Biochemist: This site on a class F sortase from Jiangella mixes greasy side chains with exposed loop backbone and scattered charges. How does a minibinder cover the grease without stranding polar groups away from water?

The target: MSQLDGPERPAAASTPEPSATYDPSEQSAVPGEPVGRAEGRYDLRVPLLGIQAPVIEIAADAGRVLLPPKDPLLAGWWRDGAAPGAEVGSAVVVGHAVEGGEAAFNSVGRLRPGNALAISGADGEQWYRVVSAETMSPADLAARADELFAQDVPGRLVLVTCADWDGTAFRSNVVVTAAPT

The starting binder: SEEIFEFYFEEYEELVEEFKELKEELKEKIEDDDEDKEEFEKLIKEFEILLQQFNFMLPMMPRNGSEEAIEKIEDIIKEIQKFFKKAKKILKKQ

Folding the sequences together gives this model.
Amino acid sequence: MSQLDGPERPAAASTPEPSATYDPSEQSAVPGEPVGRAEGRYDLRVPLLGIQAPVIEIAADAGRVLLPPKDPLLAGWWRDGAAPGAEVGSAVVVGHAVEGGEAAFNSVGRLRPGNALAISGADGEQWYRVVSAETMSPADLAARADELFAQDVPGRLVLVTCADWDGTAFRSNVVVTAAPT
Amino acid sequence: SEEIFEFYFEEYEELVEEFKELKEELKEKIEDDDEDKEEFEKLIKEFEILLQQFNFMLPMMPRNGSEEAIEKIEDIIKEIQKFFKKAKKILKKQ
Repeated sequence: MSQLDGPERPAAASTPEPSATYDPSEQSAVPGEPVGRAEGRYDLRVPLLGIQAPVIEIAADAGRVLLPPKDPLLAGWWRDGAAPGAEVGSAVVVGHAVEGGEAAFNSVGRLRPGNALAISGADGEQWYRVVSAETMSPADLAARADELFAQDVPGRLVLVTCADWDGTAFRSNVVVTAAPT
Repeated sequence: SEEIFEFYFEEYEELVEEFKELKEELKEKIEDDDEDKEEFEKLIKEFEILLQQFNFMLPMMPRNGSEEAIEKIEDIIKEIQKFFKKAKKILKKQ
């Protein structure tokens, strides 16, 4: 079930080749554009909460900033971090929450330790159990980002979405860390 | 740097406060059967997505205050300001 390492480029995909035009996955005909697919690269499922969301690749080459897809029904996997199922590193997936509407990560803030979730792709399905779910201010997340997105730790899944709706805007993020089962 | 993070964190807080005031004004002035109500609701949802994009960028600023990251966050601010102007025009029609 740990076949999600197949497209891995743990260190090699992040080699310091400055030009995006020489992307190893040159199936794309558009030079310099981040490699992404219109259809999902993975599917994220959380059966208890009814979450099922396509996950596309996203890049962080613009200053290492991870932005979820503007389509709120899609989540984004950070392609330069670990793939889901990798034995080492954090597979980071980000998504929107929309108050009063539909979004991929609307219910992610309800996850609790022990809840099960899965990511599936071309190489199979990887199950996880939530280890922690923490709500953080932007400053707290900034201070802990290196720890939370570390790539030199045992393989894990990290989900991030907005939290703490105050009637106008989300004021925080929730970060869910899950370990493979 | 931490100075860049603090600058954009304050910008974010100001934008959210201005949006809060605008959203309250829109809710008070637009009647339930007004044709503009659906346009306002769509505008509010688009604005909320832009604020979330901003919120995702804030934690990354201390790690990398690169020119590219600053350009991207400034573009988001410009889009937010466009929505403020659009909403204010609709309010004047009321």

Structural biologist: It mainly uses its second helix, with the first alongside. Every structure and outcome here comes from prediction rather than measurement, so real binding is unknown.

Biochemist: Take V16E with Q52Y.

Structural biologist: The pair is predicted to bind far more weakly, with no reliable placement. Val16, in the first helix, rested on target Ala169; Gln52, in the second, hydrogen-bonded to target His96 and the Ala97 backbone. Either the new charge or the bulky ring could be responsible.

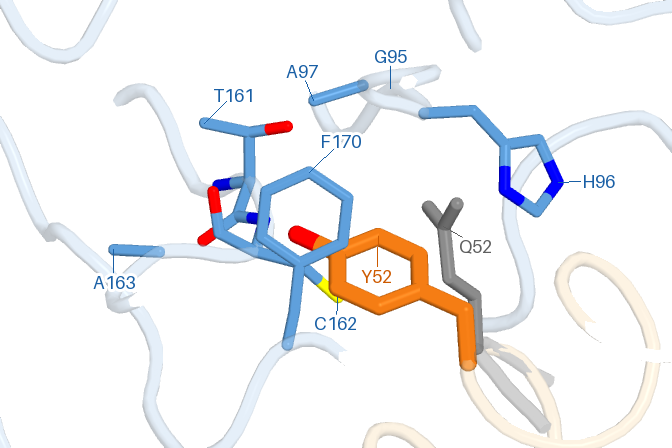
Q52Y overlaid on the earlier pose near target His96, Ala97 and Cys162, with the old side chain gray, the new orange and target residues blue. Here and below, any dashes link polar atoms that lie close in one sampled model; a bond that most other predictions lack is treated as absent in the text.

Biochemist: What about E13Q, in the first helix?

Structural biologist: Computed binding is essentially unchanged. Glu13 formed a salt bridge with target Arg171, which neutral glutamine only grazes, so that pairing seems dispensable. The starting binder remains the working design.

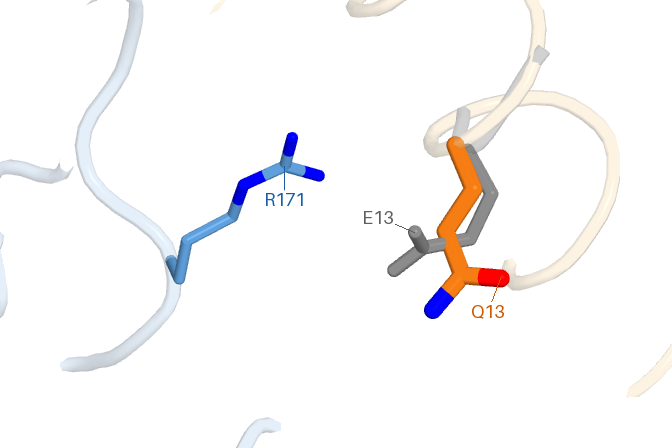
E13Q beside target Arg171.

Biochemist: And Q53D, in the second helix?

Structural biologist: The modelled interface improves. Gln53 lay against target Leu67 and His96 and hydrogen-bonded to the Pro68 backbone. Aspartate keeps the Leu67 contact and hydrogen-bonds to His96, while the binder's Gln52 gives up its own bond to that histidine. A short carboxylate may suit the imidazole better. Asp53 joins the working design.

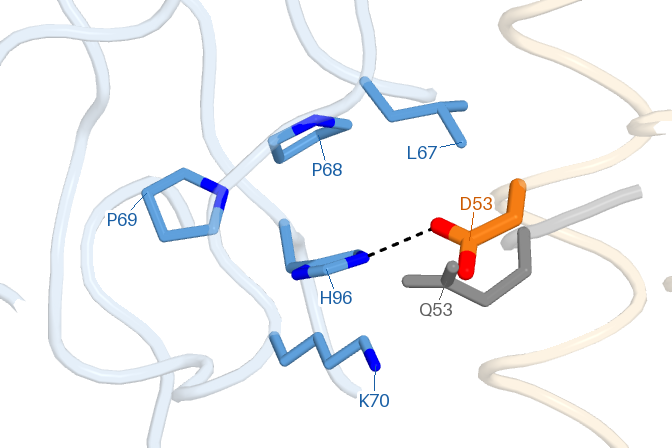
Q53D among target Leu67, Pro68 and His96.

Biochemist: How does D53F fare with N55Q?

Structural biologist: Computed binding drops steeply, and docking becomes uncertain. Phenylalanine cannot make Asp53's hydrogen bond to target His96. Nearby, Asn55 touched target Cys162 and bonded to the Ser172 backbone, which a longer amide might disturb. This variant cannot separate the two effects.

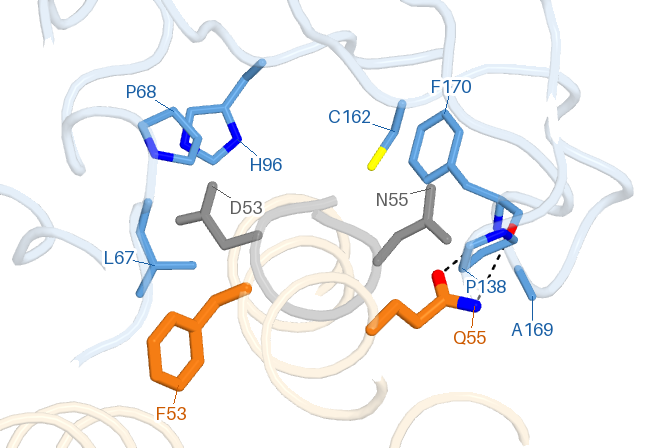
D53F and N55Q near target Leu67, His96 and Cys162.

Biochemist: Suppose we consider Q52P alone.

Structural biologist: It is predicted to be severely damaging, leaving no trustworthy complex. Gln52 fitted against target His96, Cys162 and Phe170 and bonded to the Ala97 backbone. Proline lacks that reach and has no backbone NH, so it probably distorts the helix too.

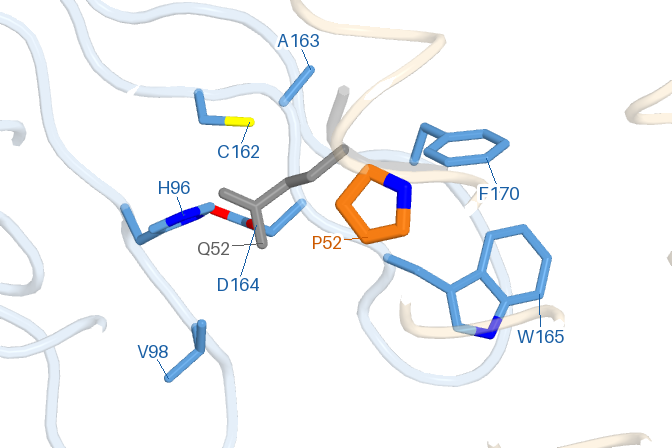
Q52P near target His96, Cys162 and Phe170.

Biochemist: E68K reverses a charge in the third helix.

Structural biologist: It is predicted to be tolerated, without real gain. Glu68 leaned on target Ala62; lysine just brushes Ala62 and Gly63. Charge seems to matter little here, and the working design keeps glutamate.

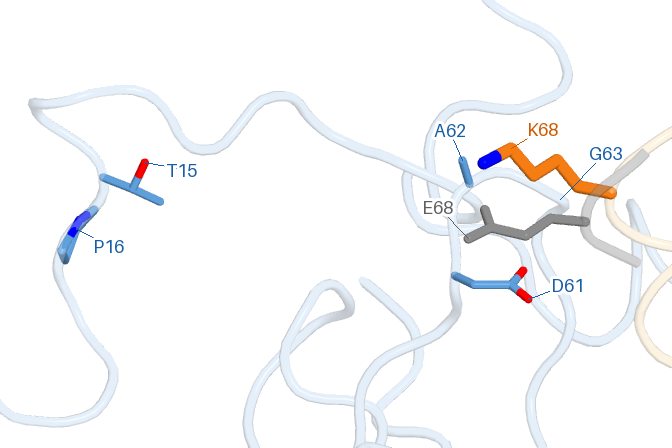
E68K beside target Ala62 and Gly63.

Biochemist: What does P59K do, late in the second helix?

Structural biologist: The modelled interface deteriorates sharply, and the binder finds no convincing position. Pro59 sat against target Pro138, Leu141 and Ala142, a nonpolar patch that probably offers lysine's charge no compensation for losing water.

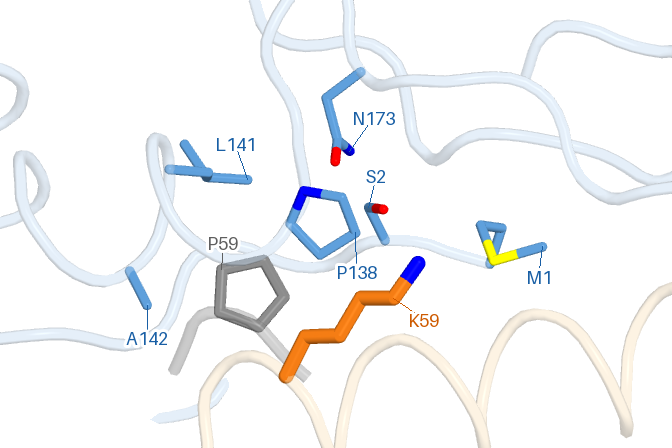
P59K near target Pro138, Leu141 and Ala142.

Biochemist: Now F56W together with N64H.

Structural biologist: That variant is far inferior by the score, with no dependable pose. Phe56, in the second helix, nestled among target Pro68, Val94, Val160, Thr161 and Cys162, whereas the binder's loop residue Asn64 hardly reached the target. I suspect tryptophan overfills the pocket, but the histidine cannot be cleared.

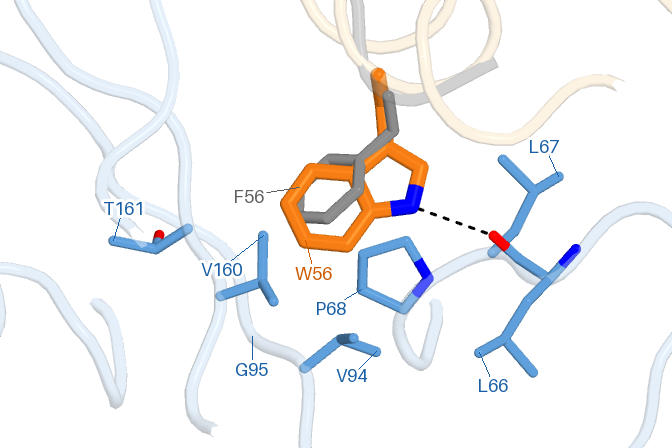
F56W among target Pro68, Val94, Val160 and Thr161.

Biochemist: And Q52T with the loop swap R63K?

Structural biologist: Computed binding goes down. Of Gln52's target partners, threonine retains only Phe170. Lys63 gains a salt bridge to target Asp146, where arginine had skimmed Ala145, but the binder shifts and its Asp53 loses the bond to target His96. A new salt bridge does not guarantee a net gain.

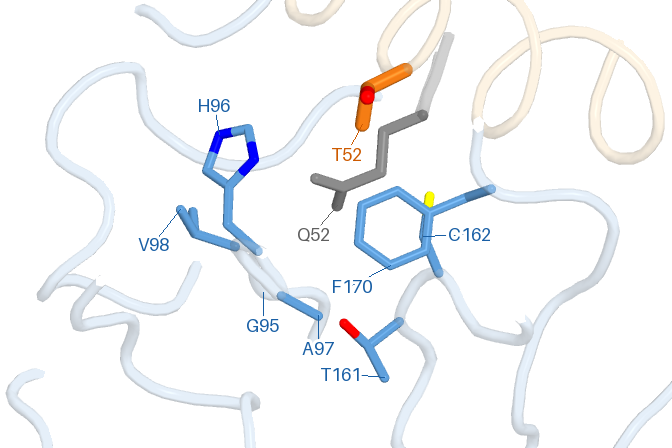
Q52T near target His96, Ala97, Cys162 and Phe170.

Biochemist: What happens with L51P and E67D?

Structural biologist: Much weaker binding is predicted, and the placement is unreliable. Leu51 only grazed target Ala169, and Glu67, in the third helix, had no lasting partner, so lost contacts explain little. Proline may disrupt the second helix, though neither swap is isolated.

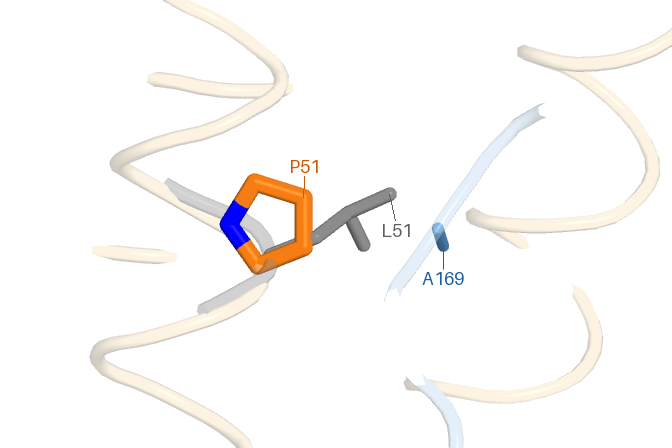
L51P beside target Ala169.

Biochemist: Then P62K, in the loop after that helix?

Structural biologist: It is predicted to be very damaging, with no credible docking. The binder's Pro62 scarcely met target Ala142, so contacts do not account for this. Perhaps its rigid ring sets the loop's shape.

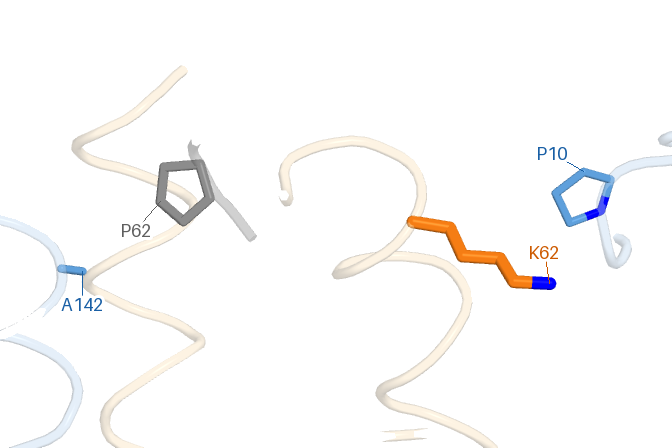
P62K overlaid on the earlier pose near target Pro10 and Ala142.

Biochemist: How about F19L with N55S?

Structural biologist: The modelled interface deteriorates badly, leaving the arrangement uncertain. Phe19, in the first helix, covered target Thr168, and Asn55 reached target Cys162 and the Ser172 backbone. Both replacements are smaller, and either could leave a gap.

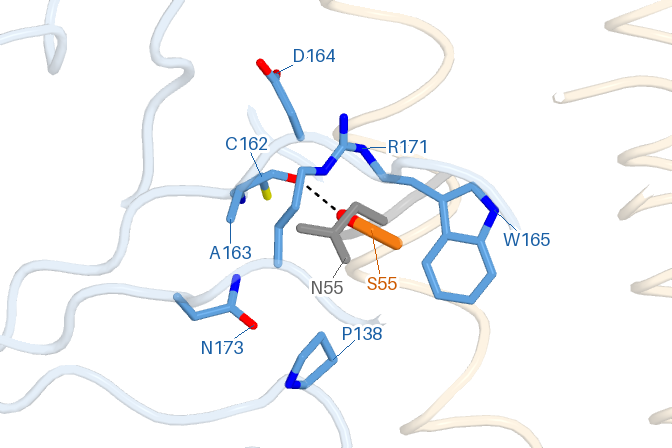
N55S near target Pro138, Cys162 and Asn173.

Biochemist: And N64Q by itself, in the loop?

Structural biologist: Computed binding stays about level. Where asparagine made glancing contact, glutamine hydrogen-bonds to the backbone of target Arg64 and Val65, and the binder shifts. Bonds at an exposed edge may merely replace bonds to water. The working design still differs from the start only by Q53D.

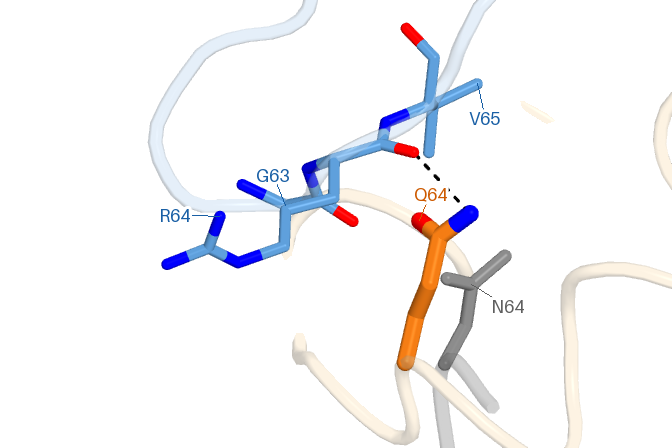
N64Q beside target Gly63, Arg64 and Val65.

Biochemist: What of N55Q paired with P59V?

Structural biologist: This variant is predicted to bind more tightly, and both swaps enter the working design. As the binder shifts, Gln55 trades target Cys162 and Ser172 for contact with Pro138 and hydrogen bonds to Asn173 and the Phe170 backbone. Val59 stays against target Pro138 and Leu141, remaining nonpolar while restoring a backbone NH. Neither earns sole credit, but Gln55 is evidently acceptable here, casting suspicion on D53F in the earlier pair.

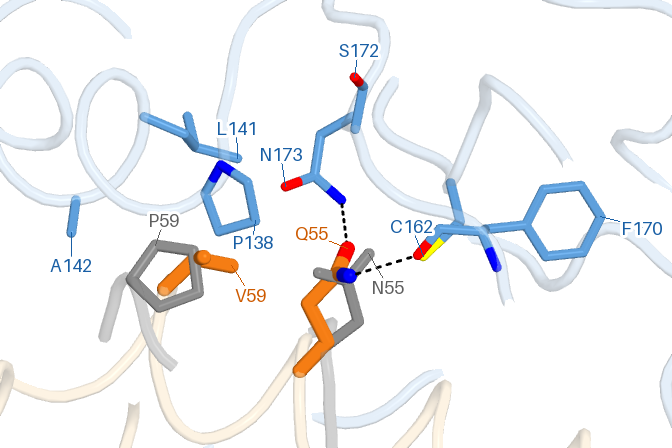
N55Q and P59V among target Pro138, Leu141, Phe170 and Asn173.

Biochemist: Next, Q52G with M60Q.

Structural biologist: The pair is inferior by the score. Glycine gives up Gln52's hold on target His96 and Ala97 and may loosen the helix. At that helix's end, Met60 lay against target Phe149; glutamine instead meets Val65 and Leu66, bonding to the latter's backbone. The binder moves, and its Gln55 loses the bond to target Phe170. Either swap could contribute.

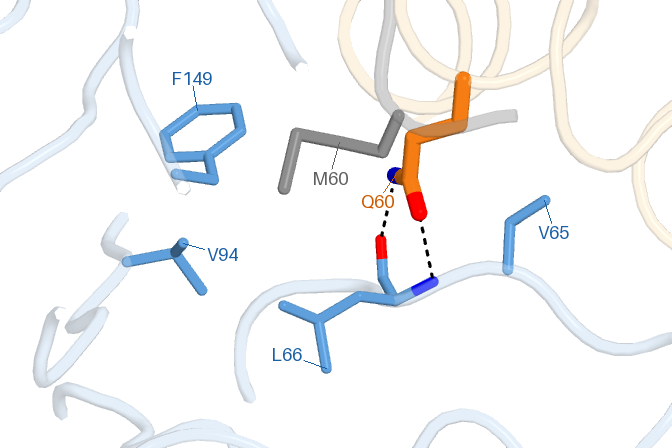
M60Q near target Val65, Leu66 and Phe149.

Biochemist: K45V and E48Q remove two charges from the second helix.

Structural biologist: Together they are predicted to be tolerated, with little change. Lys45's hydrogen bond to the target's Glu99 backbone passes to Gln48, which keeps Glu48's contact with target Trp165, while Val45 settles on target Val98. It looks like an even exchange, and neither swap is kept.

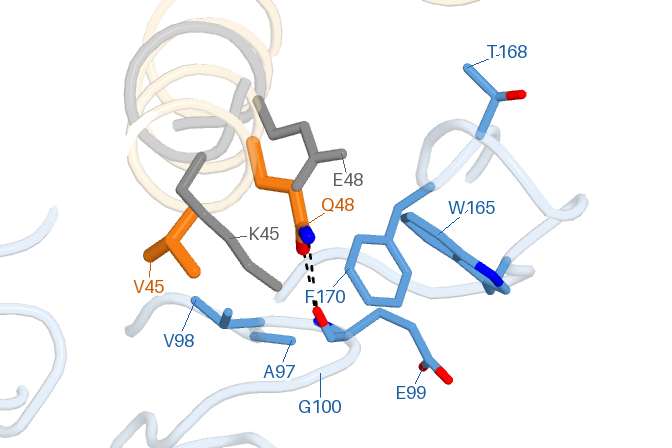
E48Q and K45V near target Val98, Glu99 and Trp165.

Biochemist: What about D53W with V59I?

Structural biologist: Computed binding plunges, and no pose is reliable. Tryptophan puts a large ring where Asp53 bonded to target His96, while isoleucine adds bulk where Val59 met target Pro138 and Leu141. The resemblance to the D53F variant points toward the ring, without proving it.

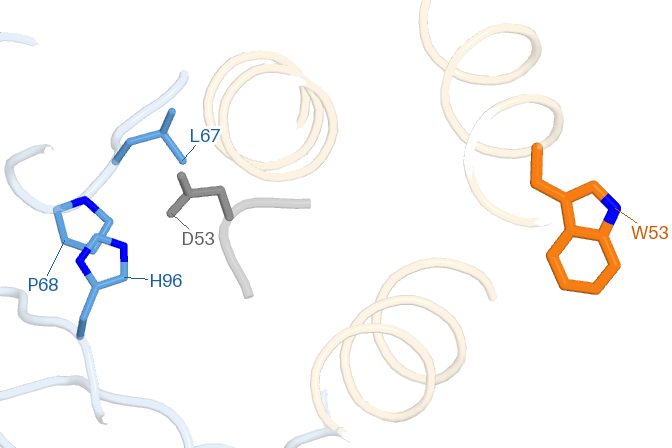
D53W overlaid on the earlier pose near target Leu67, Pro68 and His96.

Biochemist: And M57L with Q81G?

Structural biologist: The combination is predicted to be advantageous, and both are kept. Leu57, in the second helix, covers target Val65 and Leu67 as methionine did, while position 81, in the third, makes no steady target contact either way. The binder's Val59 now reaches target Ala142, and its Met60 and Met61 backbones hydrogen-bond to target Arg64. The less flexible leucine may seat this stretch better, though the glycine could act indirectly.

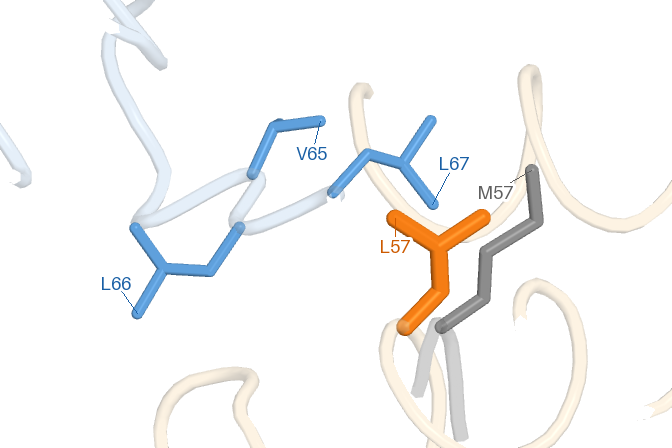
M57L beside target Val65, Leu66 and Leu67.

Biochemist: Which design comes out best overall?

Structural biologist: The one carrying Q53D, N55Q, M57L, P59V and Q81G. It is far superior to the start by the score, with a confidently predicted interface.

Its sequence: SEEIFEFYFEEYEELVEEFKELKEELKEKIEDDDEDKEEFEKLIKEFEILLQDFQFLLVMMPRNGSEEAIEKIEDIIKEIGKFFKKAKKILKKQ

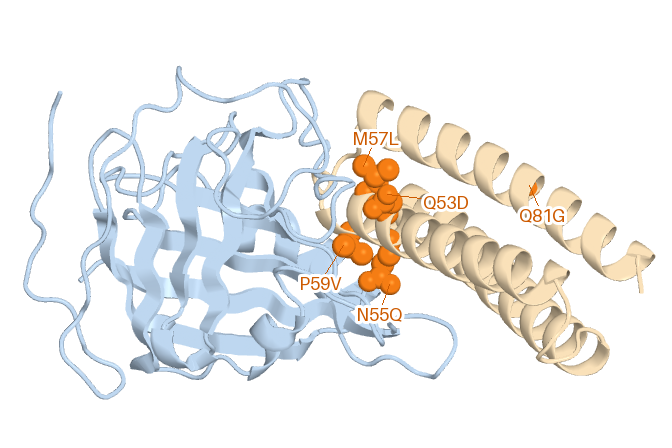
The whole final complex, with the target pale blue, the binder pale orange and side chains that differ from the start as orange spheres.

Biochemist: So what does this target want from a binder?

Structural biologist: The predictions favor an intact second helix with well-fitted nonpolar side chains: Phe56 in the target's pocket around Val94 and Val160, leucine at 57 over target Val65 and Leu67, and compact valine at 59 against target Pro138 and Leu141. Beside these they favor polar groups of suitable reach: Gln52 for the target's Ala97 backbone, Asp53 for its His96, and Gln55 for its Asn173 and Phe170 backbone. The binder's first helix adds cover over target Thr168 and Ala169, while the charges at binder positions 13, 45, 48 and 68 look negotiable.

The predictions argue against proline at binder position 52 and lysine at 59 or in place of Pro62. Large aromatics at 52 or 53, tryptophan at 56, a shortened side chain at 52 and proline at 51 also look risky, though that evidence comes from paired swaps, as does the support for Gln55, Leu57 and Val59.